Side-chain replacements in a nanobody against a putative phage head-tail adaptor

The starting design was a 126-residue nanobody (VHH) with no dependable predicted position on its target, a putative phage head-tail adaptor from Lactobacillales, or possibly one domain of it. All structures and binding outcomes here were computed, and none was measured experimentally. Residues are numbered sequentially along each chain, without an antibody numbering scheme.

Target sequence: MLKYKPSDFNKKAQFGTTKSGHNPKNGNPIKEFVPQIGLKYAPRTRTMSQQYTIAGTTLEDTILIVIRHNKAVNKKLIVMLPDKTYYDIASISPDDSNNVITYDIVTLKLNTSIK

Starting nanobody: QVQLVESGGGSVQAGGSLRLSCAASGNVDDLKALGWFRQAPGKEREGVAALRKLHQRTYYADSVKGRFTVSLDNAKNTVYLQMNSLKPEDTALYYCAATERPIGRFRLSPSPYDYWGQGTQVTVSA

Structure prediction before any mutation:
């Protein structure tokens, strides 16, 4: 039985890099998001037990998404979700539920420094 | 601007349940998170529960986990706090709060939240 259905992947995330820029109002340095690839994803919810495991760690405020495996996705990329929030990739873990299609679980840590 | 109006407070015996509502109005489309806070007499305001609108991710203070549930009705722009198994120490003035900023590790702290309701009293008797 397949772990994922195609309909589970109904949201789009943008994966990209940043470039240096300046806030036009005050001249302060800012990071600007530069999208490179858009991928469909499925949200993943931790159980209460899993959330307890990461409580008090640097992963406490992270969220999980699932994407089909894509070689262009690596931990150096920044992720923008549909609400225009930005994330660092804390980890990418394989979730291979069959040999034809492979999926990755991507752990996202909120990044508030990008405009 | 966003206006928040809480309702559903009242008095209940320990072990009882209450459901709080917070109706949001005004420029609500830019809100990214809503939260419930409480303040008992002589104590500091503390975070109880928070909800991120993206994926409707929920967060809870340790003191209420398993007893309280926050939820959102997007069609009504109303966030709820279902409070079960109430204890006398849950007695407080409960505030709804909202923010247009993304929330992270400070999701249960007042500082990220720009909009606040007037509060609704919850009293739990022994």
């Amino acid at each position: 039985m397949l772990k994922y259905k195609p309909s589970d992947f109904n949201k789009k995330a943008q994966f990209g890099t940043t470039k240096s820029g300046h806030n036009p109002k005050n001249g302060n340095p800012i990071k600007e998001f530069v999208p490179q690839i858009g991928l469909k994803y499925a949200p993943r919810t931790r159980t209460m037990s899993q959330q307890y495991t990461i409580a008090g760690t640097t992963l406490e405020d992270t969220i999980l998404i699932v994407i089909r495996h894509n070689k262009a996705v690596n931990k150096k990329l920044i992720v923008m979700l549909p609400d225009k929030t930005y994330y660092d990739i804390a980890s990418i873990s394989p979730d291979d539920s069959n040999n034809v299609i492979t999926y990755d679980i991507v752990t996202l840590k909120l990044n508030t420094s990008i405009k | 601007q966003v206006q928040l109006v809480e309702s559903g407070g009242g008095s209940v015996q320990a072990g009882g349940s209450l459901r709080l509502s917070c109706a949001a109005s005004g420029n609500v489309d830019d809100l990214k998170a809503l939260g419930w806070f409480r303040q008992a007499p002589g104590k500091e305001r503390e975070g109880v529960a928070a909800l991120r609108k993206l994926h409707q991710r929920t967060y809870y203070a340790d003191s209420v986990k398993g007893r309280f549930t926050v939820s959102l009705d997007n069609a009504k722009n109303t966030v709820y706090l279902q409070m079960n198994s109430l204890k006398p120490e849950d007695t407080a003035l409960y505030y709804c709060a909202a923010t247009e900023r993304p929330i992270g590790r400070f999701r249960l702290s007042p500082s990220p939240y720009d909009y606040w309701g007037q509060g609704t009293q919850v009293t739990v008797s022994a």

1. The first candidate carried R52M in CDR2, where the arginine had no assignable contacts. It was expected to be a much stronger binder and became the running best. M52 itself held no consistent contact with the target, so the gain may have come from removing a long, charged side chain that hindered docking.

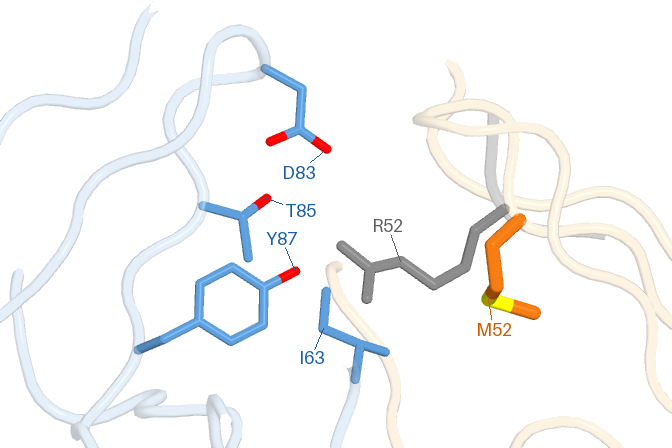
R52M near target I63, D83, T85 and Y87, with the old side chain gray, the new one orange and target residues blue. Dashes in these pictures mark polar contacts in a single prediction; the text counts only contacts that most of the models share.

2. I103W enlarged a CDR3 residue that only grazed target L110. The candidate underperformed in silico and was dropped. The tryptophan merely brushed target I63 and L110, although binder P102 gained packing against target T85. The larger ring apparently found no snug place to bury itself.

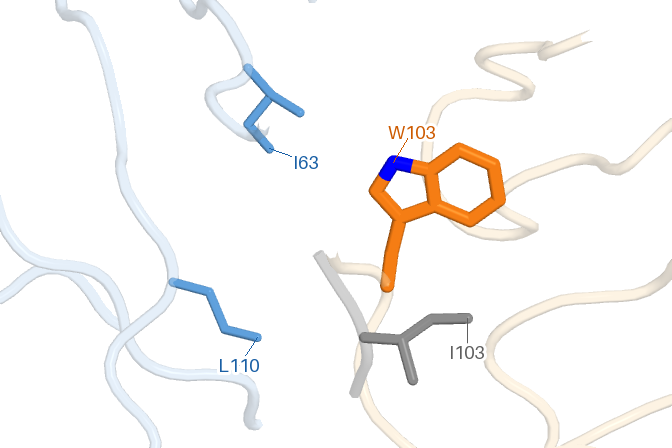
I103W with target I63 and L110.

3. R57I/E100T replaced a CDR2 arginine resting on target I63 and a CDR3 glutamate with no persistent contact. The pair was computed to be favorable and was carried forward. I57 still packed on I63 and T100 stayed uninvolved, while target T85 gained a hydrogen bond from binder K32 and packing from binder P102. Isoleucine is a natural partner for I63, but neither replacement can be credited alone.

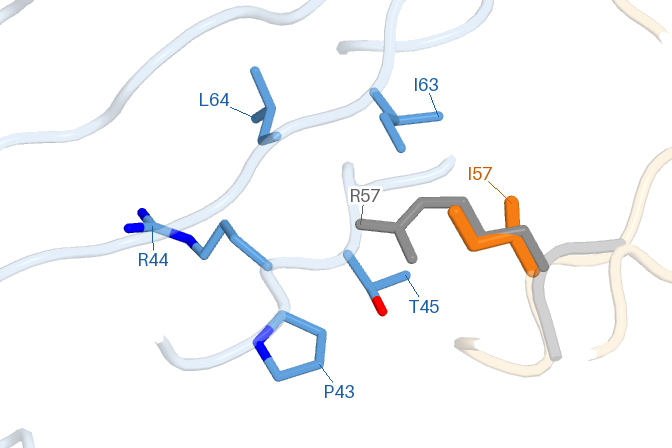
R57I with target P43, R44, T45, I63 and L64.

4. H55M changed a CDR2 histidine that lay against target K11, Y41 and P43 and hydrogen-bonded to Y41. It was expected to hurt and was not kept. Methionine packed on target P43, I63 and I65, giving up K11 and Y41. The new nonpolar contacts probably could not make up for the ring and its hydrogen bond.

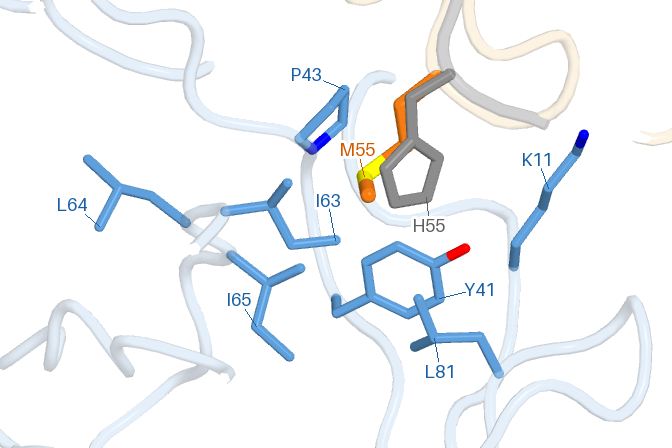
H55M with target K11, Y41, P43, I63, L64, I65 and L81.

5. I57K/R105M altered the isoleucine on target I63 and a CDR3 arginine lightly touching target D61. The prediction was strongly deleterious, with no reliable pose. A charge beside I63 or the loss of one near D61 could be responsible, though the earlier arginine at 57 had been compatible with docking.

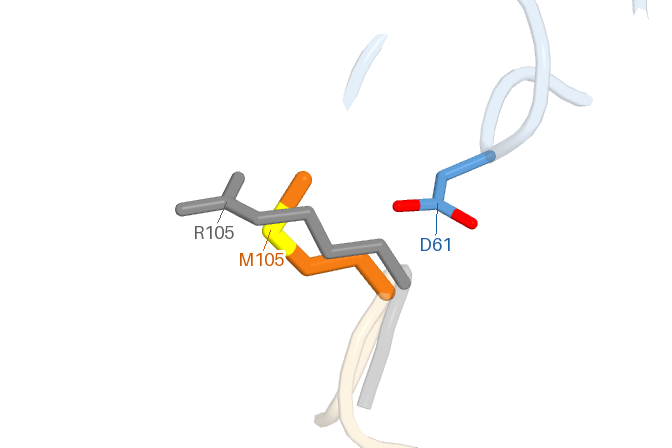
R105M with target D61.

6. A33W put a large ring at a CDR1 position with no lasting target contact. This candidate outperformed the running best in silico and took its place. W33 made no steady contact either, and binder P102 lost its packing on target T85, so the contacts do not explain the gain. An effect on the nanobody's own loops is possible.

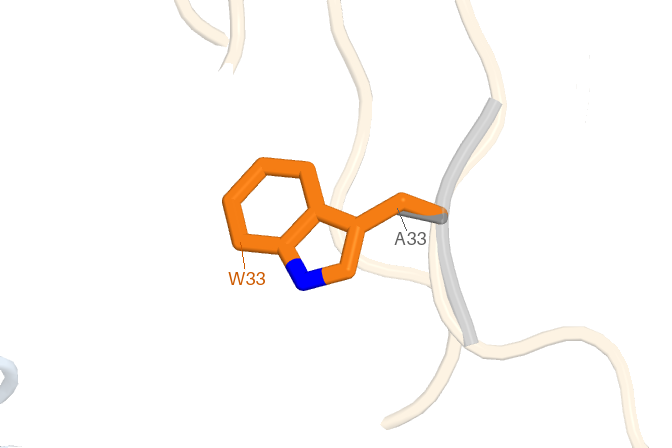
A33W, with no target residue close enough to be drawn.

7. M52W/P102I changed the methionine, which by now packed on target I63, and the CDR3 proline lying against target L110. The candidate was expected to be a far weaker binder and had no well-defined pose. Tryptophan may have crowded the interface, or the loop may have needed proline's rigidity.

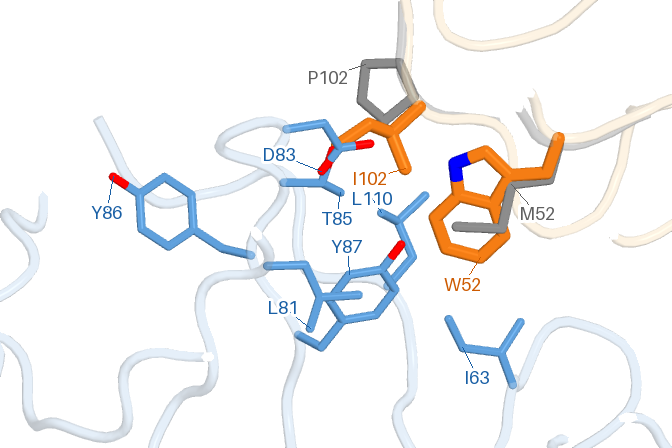
M52W/P102I laid onto the earlier design's pose, with target I63, L81, D83, T85, Y86, Y87 and L110.

8. I103D made the residue grazing target L110 acidic. This was computed to be highly unfavorable. The aspartate packed on L110 but also came close to target D61, and repulsion between the carboxylates is the likely cause.

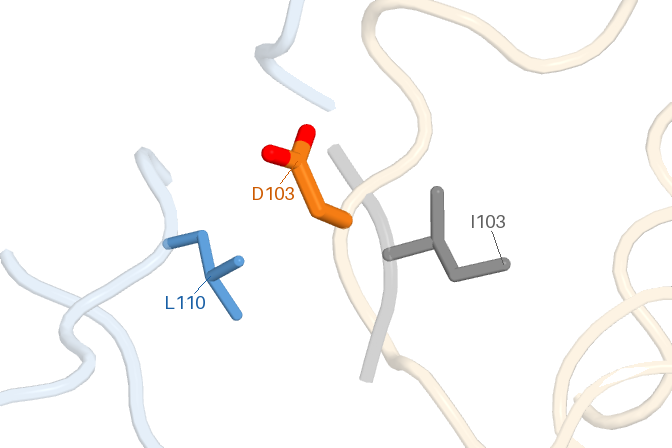
I103D with target L110.

9. H55I placed a branched hydrocarbon where histidine contacted target K11, Y41 and P43. It underperformed badly in silico, and the nanobody could no longer be placed with confidence. Like methionine, isoleucine cannot reproduce the hydrogen bond to Y41, and its stiffer shape may have made it harder to accommodate.

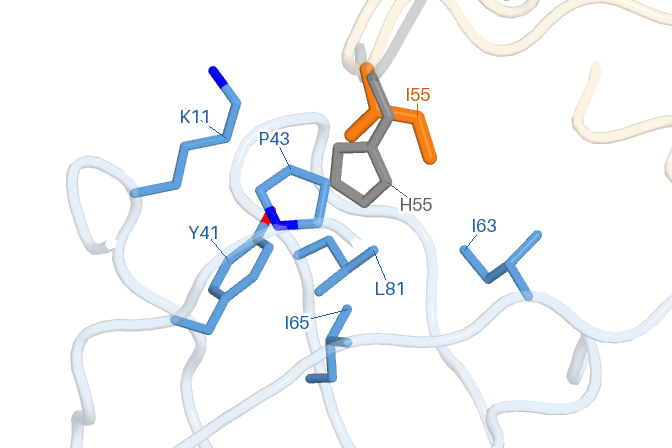
H55I laid onto the earlier design's pose, with target K11, Y41, P43, I63, I65 and L81.

10. I103L exchanged the isoleucine at the edge of target L110 for its isomer. The replacement was predicted to be neutral, and the running best stood. Leucine touched L110 just as lightly, suggesting that branching mattered little here. New packing between binder Y59 and the target's helical residue Q51 brought no evident benefit.

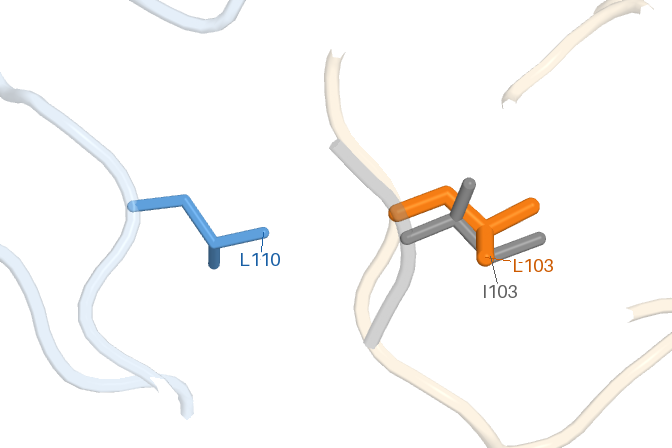
I103L with target L110.

11. H55E/P102F replaced both the histidine bonded to target Y41 and the proline on target L110. The pair was expected to hurt severely and left no trustworthy pose. The other losses at 55 make the histidine a plausible cause, but the proline may also have mattered.

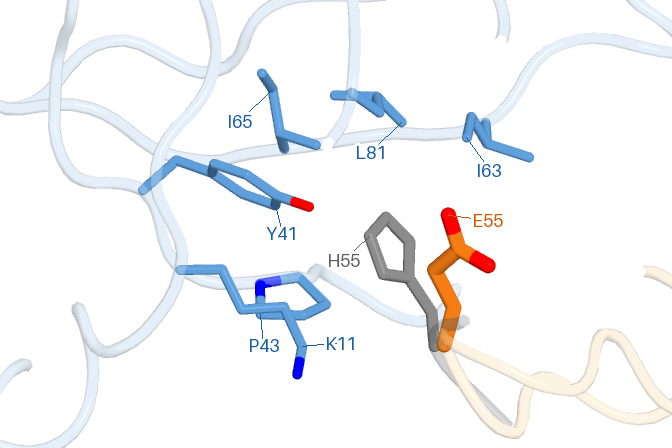
H55E laid onto the earlier design's pose, with target K11, Y41, P43, I63, I65 and L81.

12. I103V shortened the side chain that skimmed target L110. It performed about as well as the running best in silico and was not adopted. Valine kept the glancing contact, and binder P102 regained packing on target T85. This peripheral position seemed to accept modest aliphatic residues interchangeably.

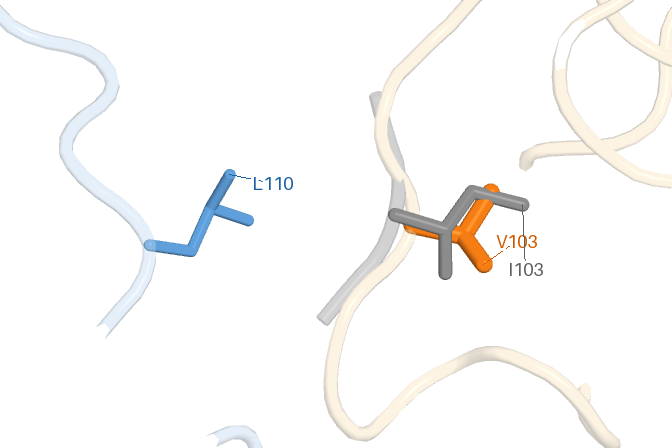
I103V with target L110.

13. L54R changed a CDR2 leucine nestled against target L81, P82 and D83. It was predicted to be very deleterious, and no convincing pose remained. Although arginine could in principle pair with D83, the patch probably needed compact nonpolar packing.

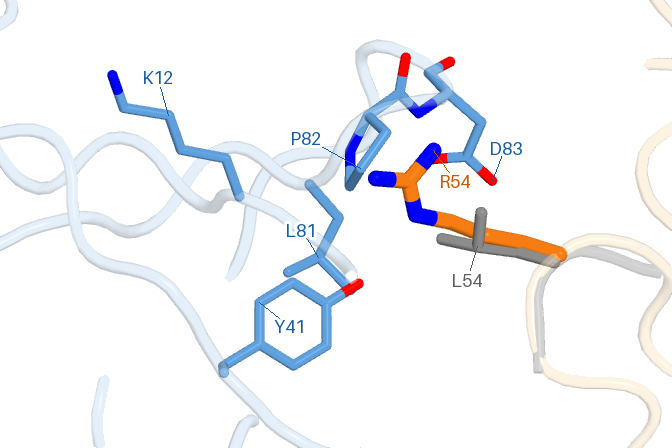
L54R laid onto the earlier design's pose, with target K12, Y41, L81, P82 and D83.

14. L54F/R105I altered that same leucine and the arginine at the fringe of target E60 and D61. The candidate was expected to be a much weaker binder and lacked a settled pose. Extra bulk at 54 and the loss of positive charge beside the acidic loop were both possible causes.

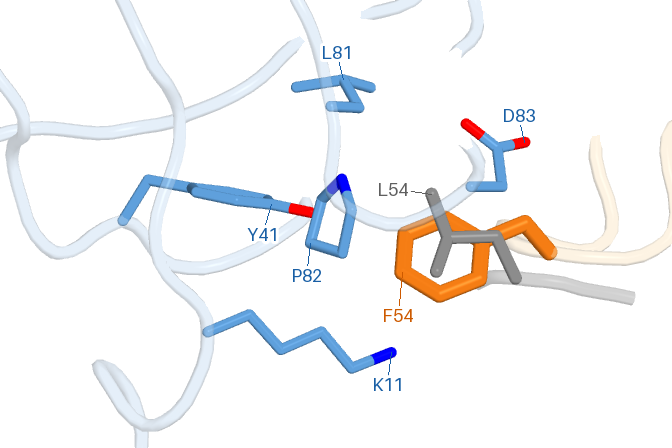
L54F with target K11, Y41, L81, P82 and D83.

15. L54N offered target L81, P82 and D83 a polar side chain of roughly leucine's shape. The result was computed to be strongly unfavorable, with docking again uncertain. Similar size was apparently insufficient without leucine's hydrophobic surface.

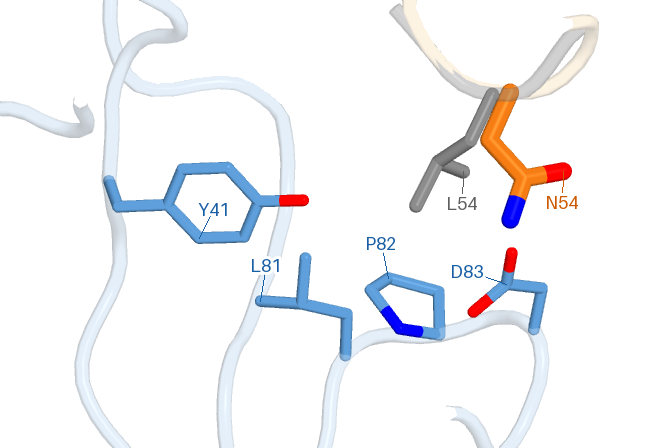
L54N laid onto the earlier design's pose, with target Y41, L81, P82 and D83.

16. L54F was next tested alone, in place of the leucine on target L81, P82 and D83. It underperformed by a wide margin in silico. Phenylalanine packed on target K11, P82 and D83 but lost L81, while binder Y59 and Y60 met target Q51 and M48, respectively. The ring probably fit poorly and shifted the nanobody, and it could by itself account for much of the loss in candidate 14.

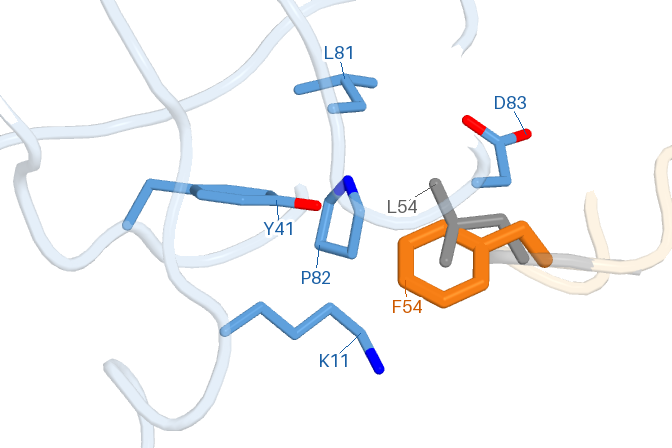
L54F with target K11, Y41, L81, P82 and D83.

17. Y59F/R105S changed a CDR2 tyrosine that brushed target I63 and the arginine loosely touching target E60 and D61. The pair was predicted to be deleterious and was set aside. F59 had no stable contact, while S105 packed on D61. Weaker attraction to the acidic loop is a reasonable explanation, but the missing tyrosine hydroxyl could also have contributed.

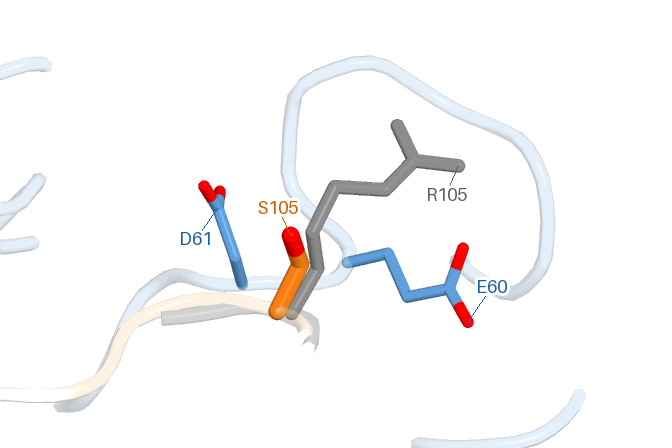
R105S with target E60 and D61.

The overall best was candidate 6, carrying A33W/R52M/R57I/E100T. It had a confidently modelled interface and was expected to be a far stronger binder than the starting design.

Final nanobody: QVQLVESGGGSVQAGGSLRLSCAASGNVDDLKWLGWFRQAPGKEREGVAALMKLHQITYYADSVKGRFTVSLDNAKNTVYLQMNSLKPEDTALYYCAATTRPIGRFRLSPSPYDYWGQGTQVTVSA

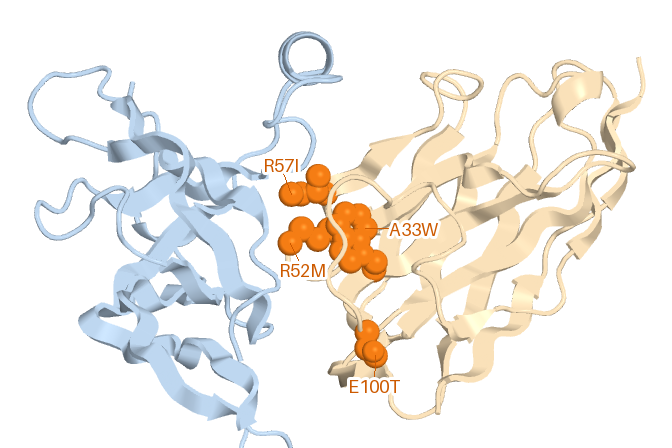
The final complex, with the target pale blue, the binder pale orange and side chains that differ from the start as orange spheres.

The predictions favored an interface centered on CDR2, lying against the target's strands and an adjoining loop. Binder 54 called for leucine against target L81, P82 and D83, with charged, polar and aromatic alternatives all faring much worse. Binder 55 called for histidine, packing on target K11, Y41 and P43 and hydrogen-bonding to Y41. Medium-sized nonpolar residues, binder M52 and I57, covered target I63.

Around this core, binder K32 packed on target D83 and hydrogen-bonded to T85, binder P102 rested on target L110, and binder R107 hydrogen-bonded to the backbone of target E60. K32 and R107 were never varied. The predictions also favored W33, despite its lack of steady target contact, and accepted isoleucine, leucine or valine at 103. They argued against arginine at 52, tryptophan at 103 and especially an acid at 103, near target D61. Keeping P102 and R105 appears prudent, although each was replaced only alongside another residue.